# Designing a nanobody against a DUF4258 protein

A tryptophan on a beta strand offers a broad aromatic surface at this site on the target, a DUF4258 domain-containing protein from Nitrososphaerota. The site also includes a phenylalanine, an acidic loop, and a helix bearing histidine and arginines. The binder is a nanobody of 117 residues.

Target sequence: MSSPKRYSIRLTRHARLRSQQRDISEKQIESIINSPIETVYDPREDNYKSYGLAIHPYTKNQAYLLIVHSKFNTAVWIISVMWTTKGILKRYGFSTI

Starting nanobody: DVQLVESGGGVVQPGGSLRLSCVASGYTFDDFIFGWYRQAPGKEREKVAHIYDEDITDYADSAKGRFTISRDESKNTVYLQMNSLRPEDTAAYYCRALRLESFKSYWGQGTLVTVSS

Here is the predicted structure of the unmutated complex.
Amino acid sequence: MSSPKRYSIRLTRHARLRSQQRDISEKQIESIINSPIETVYDPREDNYKSYGLAIHPYTKNQAYLLIVHSKFNTAVWIISVMWTTKGILKRYGFSTI
Amino acid sequence: DVQLVESGGGVVQPGGSLRLSCVASGYTFDDFIFGWYRQAPGKEREKVAHIYDEDITDYADSAKGRFTISRDESKNTVYLQMNSLRPEDTAAYYCRALRLESFKSYWGQGTLVTVSS
């Protein structure tokens, strides 16, 4: 039996700047980190990639949002955030896509 | 690309101190997160400490209170100050730089730390 882990979600300055530039809200980031469709781990780079669906602010359509993050102790550090495509997600090794 | 060169490893008695240095060349510090990792013989490489792009730090539980990661941007150097060393700290220590734009890591060749009486 495992205890629920509580992760603080922290954005690097880089991730904050990219989210502004790409019109991605912190609420969208938190929603996907807390309930991703799938997360993959890259052992070479020691980071995680999570994706989910969100409404794109300009197209008003549902689109894929990818979050690159790193975990250390009880913190999830958001490294980068971006709108993406099904093809790019497949190249990152996601299986549910 | 960035090149990382670690130094400062050696043999030390339990309770001793060492300072590891990692000189980074090729790019500015603002583009990277830095960390120290270690690998003991027969074990997987493990995280020791990270320093983030606003000089915020985090540590593995085994390192808290004994180790300090820091950086000196003017010298393009990341440090790991290791105090109160224990035999279980014996490992090859690797500097890691993670480029924020590409999420690609760069690794040094490592520096050996041996803690024995």

All structures and binding effects here are computed estimates that experiments would have to confirm. Numbering is sequential along each chain, with no antibody scheme. Each mutant is made from the running best, initially the starting nanobody, and compared with it.

1. Q: What does Y59R, in the binder's CDR2, do? A: It is predicted to diminish binding. Y59 hydrogen-bonds to target N73 through its backbone, which arginine could also do in principle. The mutant cannot be placed reliably on the target, however, so the contacts leave the loss unexplained.

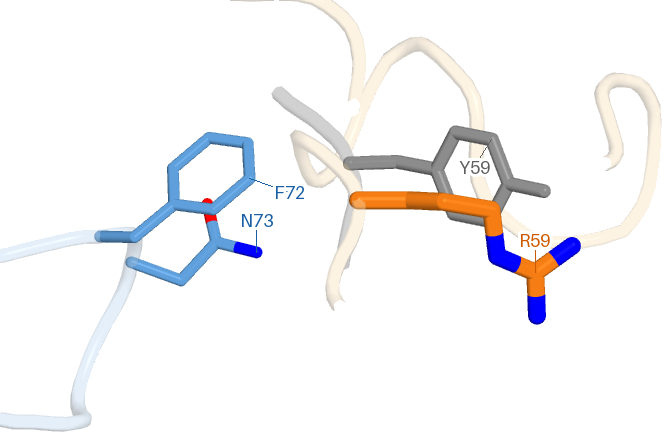
Y59R beside target F72 and N73, with the old side chain gray, the new one orange and target residues blue. Each close-up shows one of several predicted models, with close polar atoms joined by dashes; the text goes by what most predictions agree on, which may be fewer bonds.

2. Q: How does K104R in CDR3 fare? A: The mutation is predicted to be harmless but no real gain, and it is not kept. Lysine and arginine are both positive, and each only grazes target E45. Binder E101 gains a hydrogen bond to target H14, with no evident benefit.

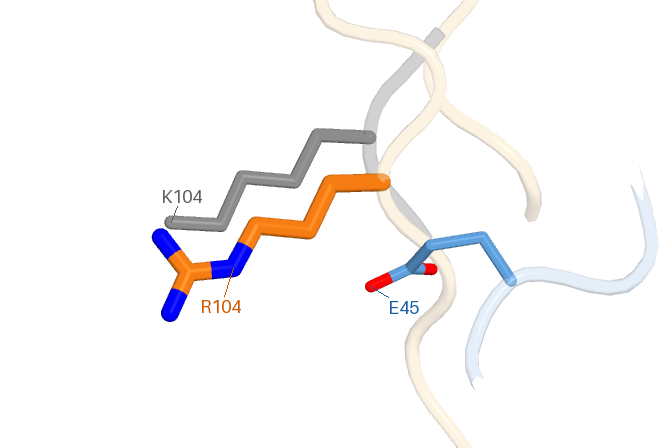
K104R shown with target E45.

3. Q: What happens with Y52R in CDR2? A: The modelled interaction gets weaker. Y52 lies against target W77 and hydrogen-bonds to it, while the mutant has no dependable binding geometry. A flexible, charged side chain may be a poor partner for this aromatic surface.

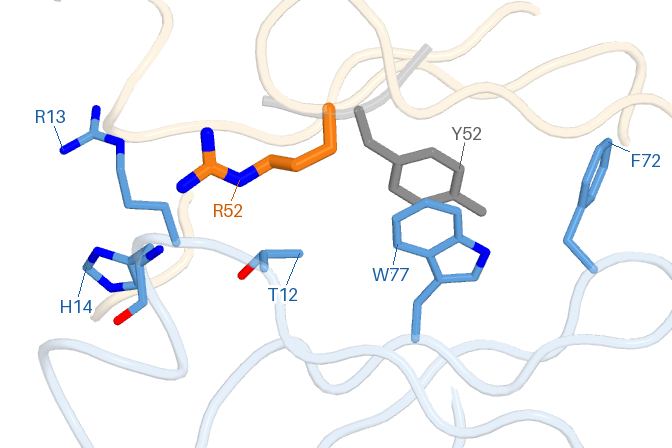
Y52R with target T12, R13, H14, F72 and W77.

4. Q: What is the effect of D53L, also in CDR2? A: It is computed to be unfavorable. D53 rests against target T12 and hydrogen-bonds to the backbone of R13 and H14, where a helix begins. Aspartate suits the free amide groups at such helix ends, and leucine cannot accept their hydrogen bonds. That is a plausible cause, though the mutant's placement is uncertain.

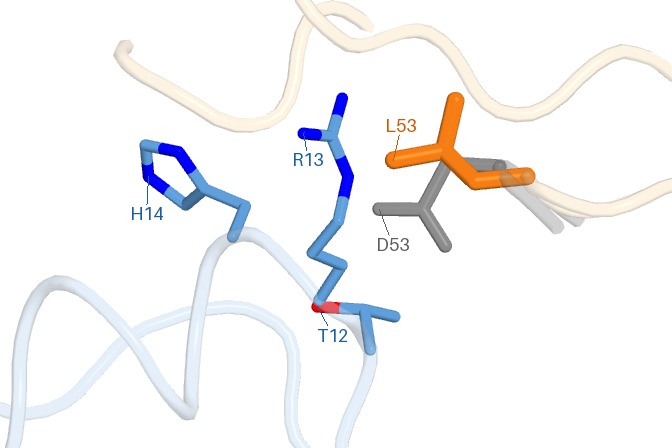
D53L laid onto the earlier design's pose, with target T12, R13 and H14.

5. Q: How does the aromatic substitution D53Y compare? A: This mutation is predicted to be harmful, and no trustworthy complex emerges. Tyrosine can form hydrogen bonds, but its bulky ring probably cannot present the hydroxyl where aspartate meets the target backbone.

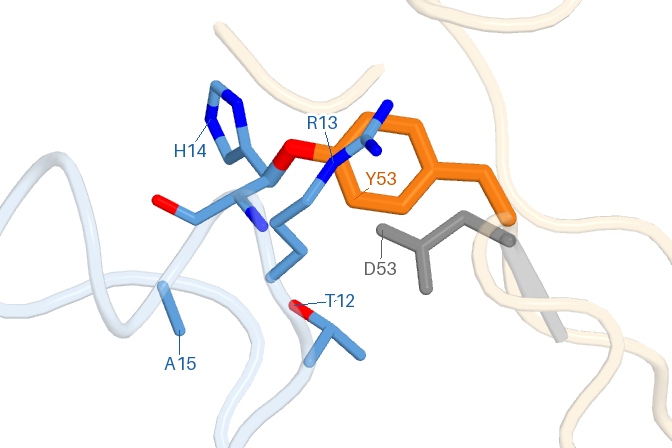
D53Y near target T12, R13, H14 and A15.

6. Q: What follows from D55G in CDR2? A: It is predicted to boost binding greatly, and this mutant becomes the running best. Neither residue keeps up a contact with the target, so direct contacts do not explain the gain. Glycine may let the loop adopt a more suitable turn, or removing a charge may ease repulsion from binder D53 and E54.

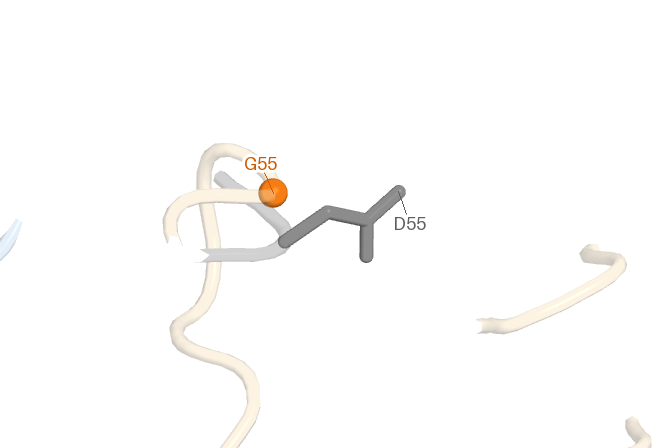
D55G, with no target residue near enough to be drawn.

7. Q: What do D53E in CDR2 and K104V in CDR3 do together? A: The modelled interaction gets much weaker. E53 still hydrogen-bonds to the backbone of target R13 and H14, but its packing shifts from T12 and R13 to R13 and H14, and binder L100 loses contact with target I79. V104, like lysine, only brushes target E45. The longer acid may displace the binder, although the two mutations' effects cannot be separated.

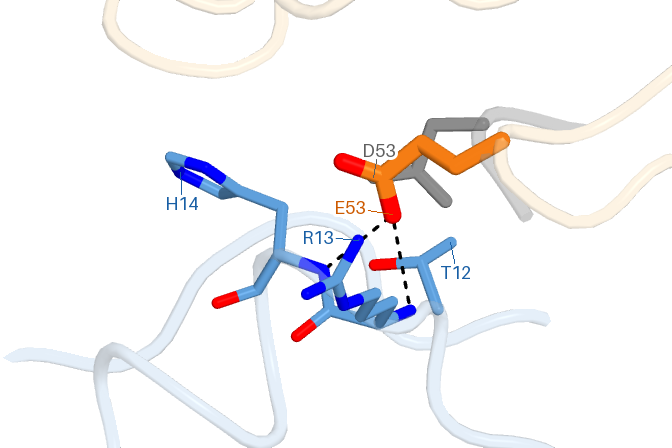
D53E with target T12, R13 and H14.

8. Q: How about I33V in CDR1 with E54D in CDR2? A: The pair is predicted to be helpful, and both join D55G in the running best. Each shortens a side chain. Position 33 gives up faint contact with target T12 and I79, while position 54 loses a salt bridge to target R16 and now only skims R13. These losses do not account for the gain, and neither mutation can be credited alone.

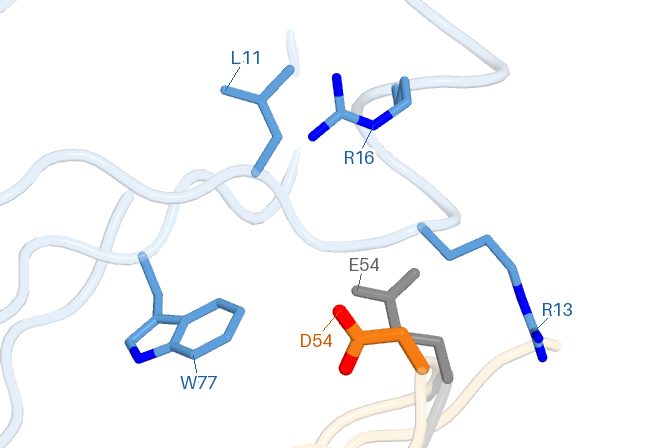
E54D with target L11, R13, R16 and W77.

9. Q: What does Y52N do in CDR2? A: It is computed to be unfavorable. Asparagine still touches target W77 but lacks tyrosine's hydrogen bond to it. Binder H50 and A60 gain packing against target W77 and F72, respectively, while binder K47 loses its polar links to target D46 and K71, and the backbone of binder D53 loses its bond to target R13. A small polar amide may cover the tryptophan poorly.

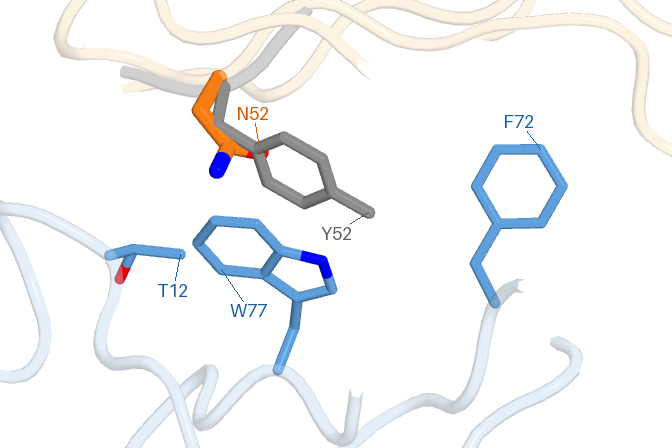
Y52N with target T12, F72 and W77.

10. Q: And a larger ring at that position, Y52W? A: The mutation is predicted to diminish binding. W52 sits against target T12 and W77 without the former hydrogen bond, although binder D58 gains one to W77. The extra bulk may fit awkwardly, even though it reaches more of the target.

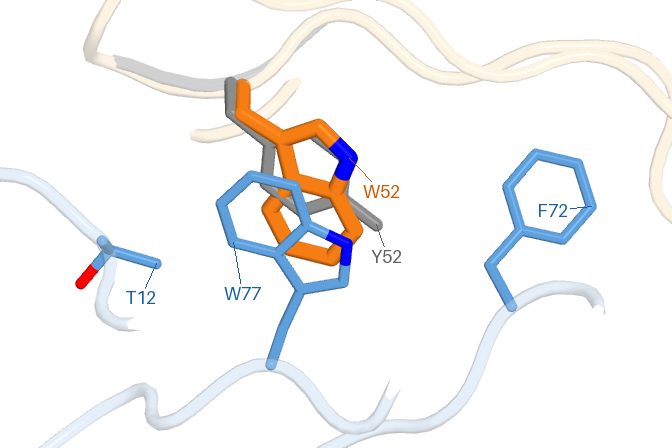
Y52W with target T12, F72 and W77.

11. Q: What comes of combining Y52F in CDR2 with L100F in CDR3? A: The combination is predicted to be very harmful. F52 contacts target T12 and W77 but has no hydroxyl for hydrogen bonding. F100 meets target T12, H14 and I79, just as leucine does. Having the same neighbors need not mean fitting equally well, but either mutation, or both, could be responsible.

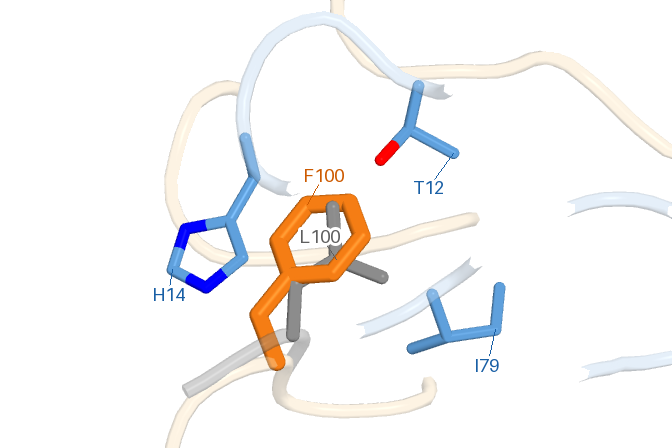
L100F with target T12, H14 and I79.

12. Q: How does D53G in CDR2 turn out? A: The modelled interaction gets far weaker, and the mutant's position on the target is unresolved. Glycine removes the carboxylate that bonds to the backbone of target R13 and H14. Unlike the same swap at binder position 55, this one seems to take away an anchor.

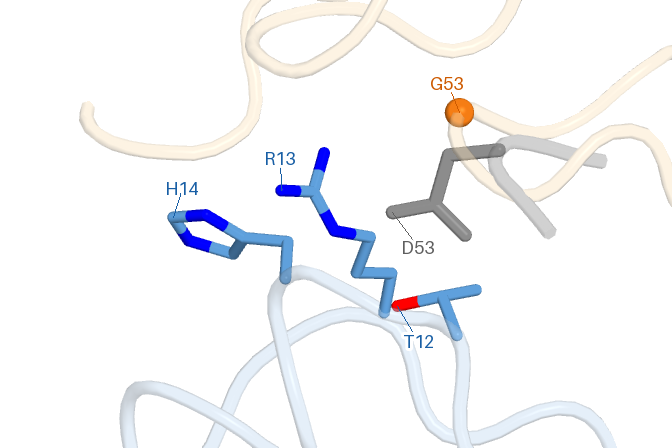
D53G with target T12, R13 and H14.

13. Q: What about D53Y in CDR2 together with L100E in CDR3? A: This mutant is computed to be strongly unfavorable and yields no reliable bound structure. D53Y alone is already unfavorable in the starting nanobody. L100E may add to the cost by putting a charge where leucine nestles against target T12, H14 and I79, but its share is unknown.

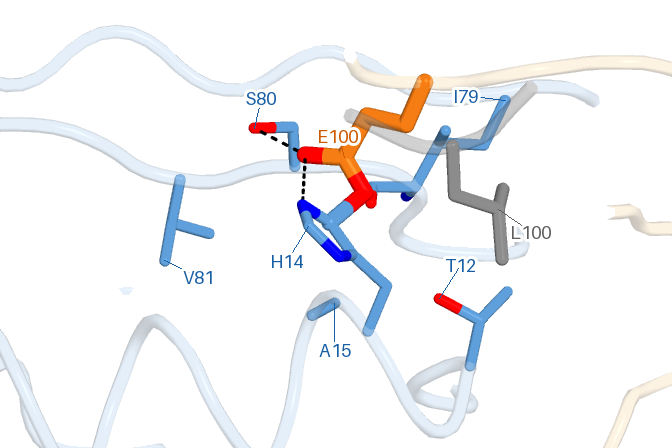
L100E with target T12, H14, A15, I79, S80 and V81.

14. Q: What is the result of D31Y in CDR1 plus L100W in CDR3? A: Together they are predicted to diminish binding sharply. In the running best, D31 hydrogen-bonds to target H14, and both D31 and L100 lie against that histidine. Two large rings may crowd it, though the mutant's geometry is too uncertain to show this or to single out either mutation.

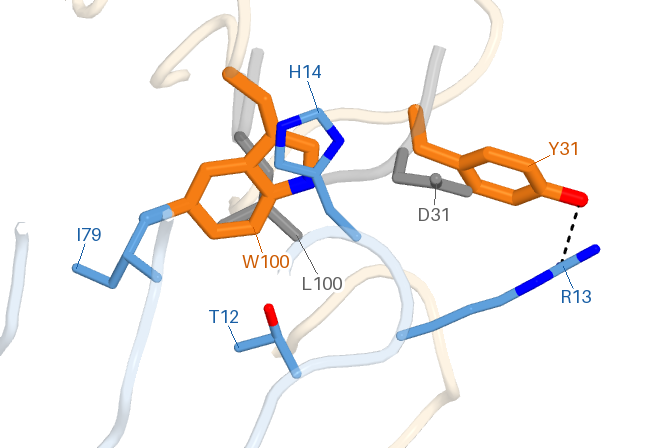
L100W and D31Y with target T12, R13, H14 and I79.

15. Q: How does a small polar residue, D53S, behave in CDR2? A: It is predicted to be very harmful, with no clear binding arrangement. Serine often caps helices, but its short, neutral side chain apparently cannot replace aspartate at target R13 and H14. Taken together, the mutants at this position suggest that both charge and reach matter.

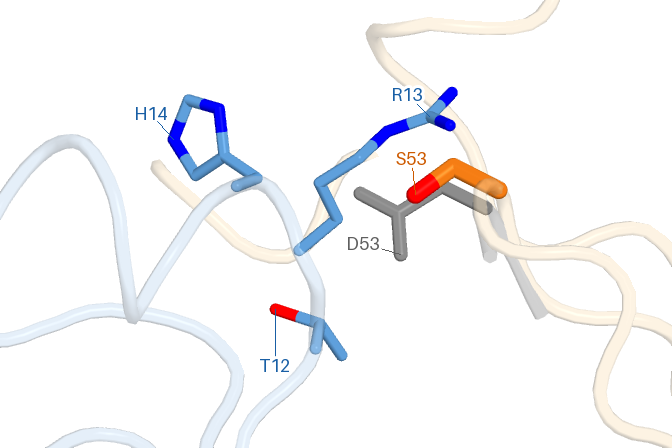
D53S laid onto the earlier design's pose, with target T12, R13 and H14.

16. Q: What does L98K do in CDR3? A: The modelled interaction gets weaker. Leucine leans on target I79, whereas lysine hydrogen-bonds to the backbone of target E45 and D46. The new bonds probably fail to repay the lost hydrophobic contact and the cost of drawing a charged group out of water.

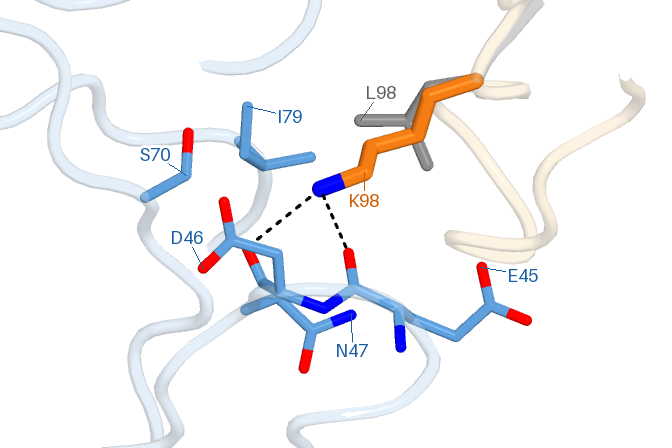
L98K with target E45, D46, N47, S70 and I79.

17. Q: What happens with L100I in CDR3? A: It is computed to be highly unfavorable. Leucine fits against target T12, H14 and I79, but the mutant cannot be positioned with any certainty. Isoleucine has the same size and branches closer to the backbone, which suggests that shape matters here as well as hydrophobicity.

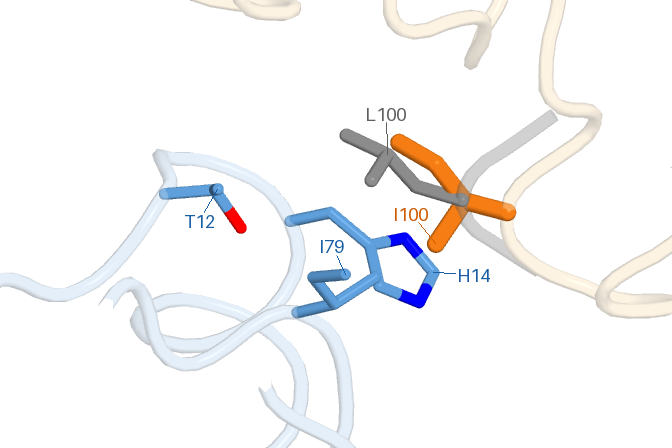
L100I with target T12, H14 and I79.

18. Q: How does Y52L in CDR2 fare? A: It is predicted to boost binding, and it enters the running best. Leucine gives up the hydrogen bond to target W77 but packs against both W77 and R10. Binder V33 and H50 now also reach target W77, and binder A60 meets target F72. Meanwhile, binder I56 leaves W77, and binder K47 loses its links to target D46 and K71. Y52N shares several of these shifts, so leucine's compact, nonpolar shape is the likelier source of the gain.

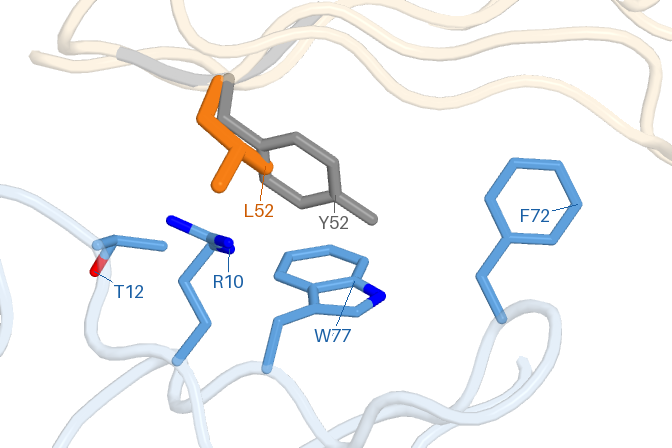
Y52L with target R10, T12, F72 and W77.

The overall best design carries I33V, Y52L, E54D and D55G. Its modelled interaction is much stronger than that of the starting nanobody, and its interface is predicted with confidence.

Final nanobody: DVQLVESGGGVVQPGGSLRLSCVASGYTFDDFVFGWYRQAPGKEREKVAHILDDGITDYADSAKGRFTISRDESKNTVYLQMNSLRPEDTAAYYCRALRLESFKSYWGQGTLVTVSS

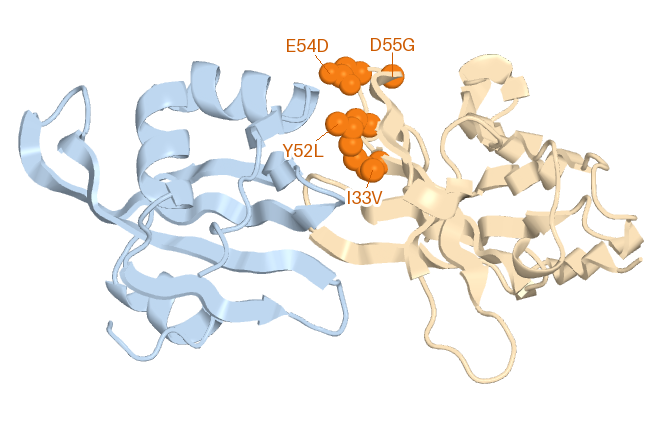
The final complex, with the target pale blue, the binder pale orange and side chains that differ from the start as orange spheres.

Against this target, the predictions favor aspartate at binder position 53, bonded to the backbone of target R13 and H14. They also favor leucines at three binder positions: 52 against target R10 and W77, 98 against W77 and I79, and 100 against T12, H14 and I79. Glycine is preferred at 55 despite making no lasting contact, while V33 and D54 are supported only as a pair.

Around this core, binder D31 and E101 hydrogen-bond to target H14, and E101 forms a salt bridge with target R18. Binder R96 and S105 engage target E45, and binder F103 covers target K49, V68, I79 and S80. Binder K47, H50, D58 and A60 surround target F72. None of these supporting binder residues is tested alone.

The predictions argue against replacing D53, reshaping L100, placing lysine at 98, or putting arginine at 59. At position 52, they disfavor side chains that are positively charged, small and polar, or very bulky.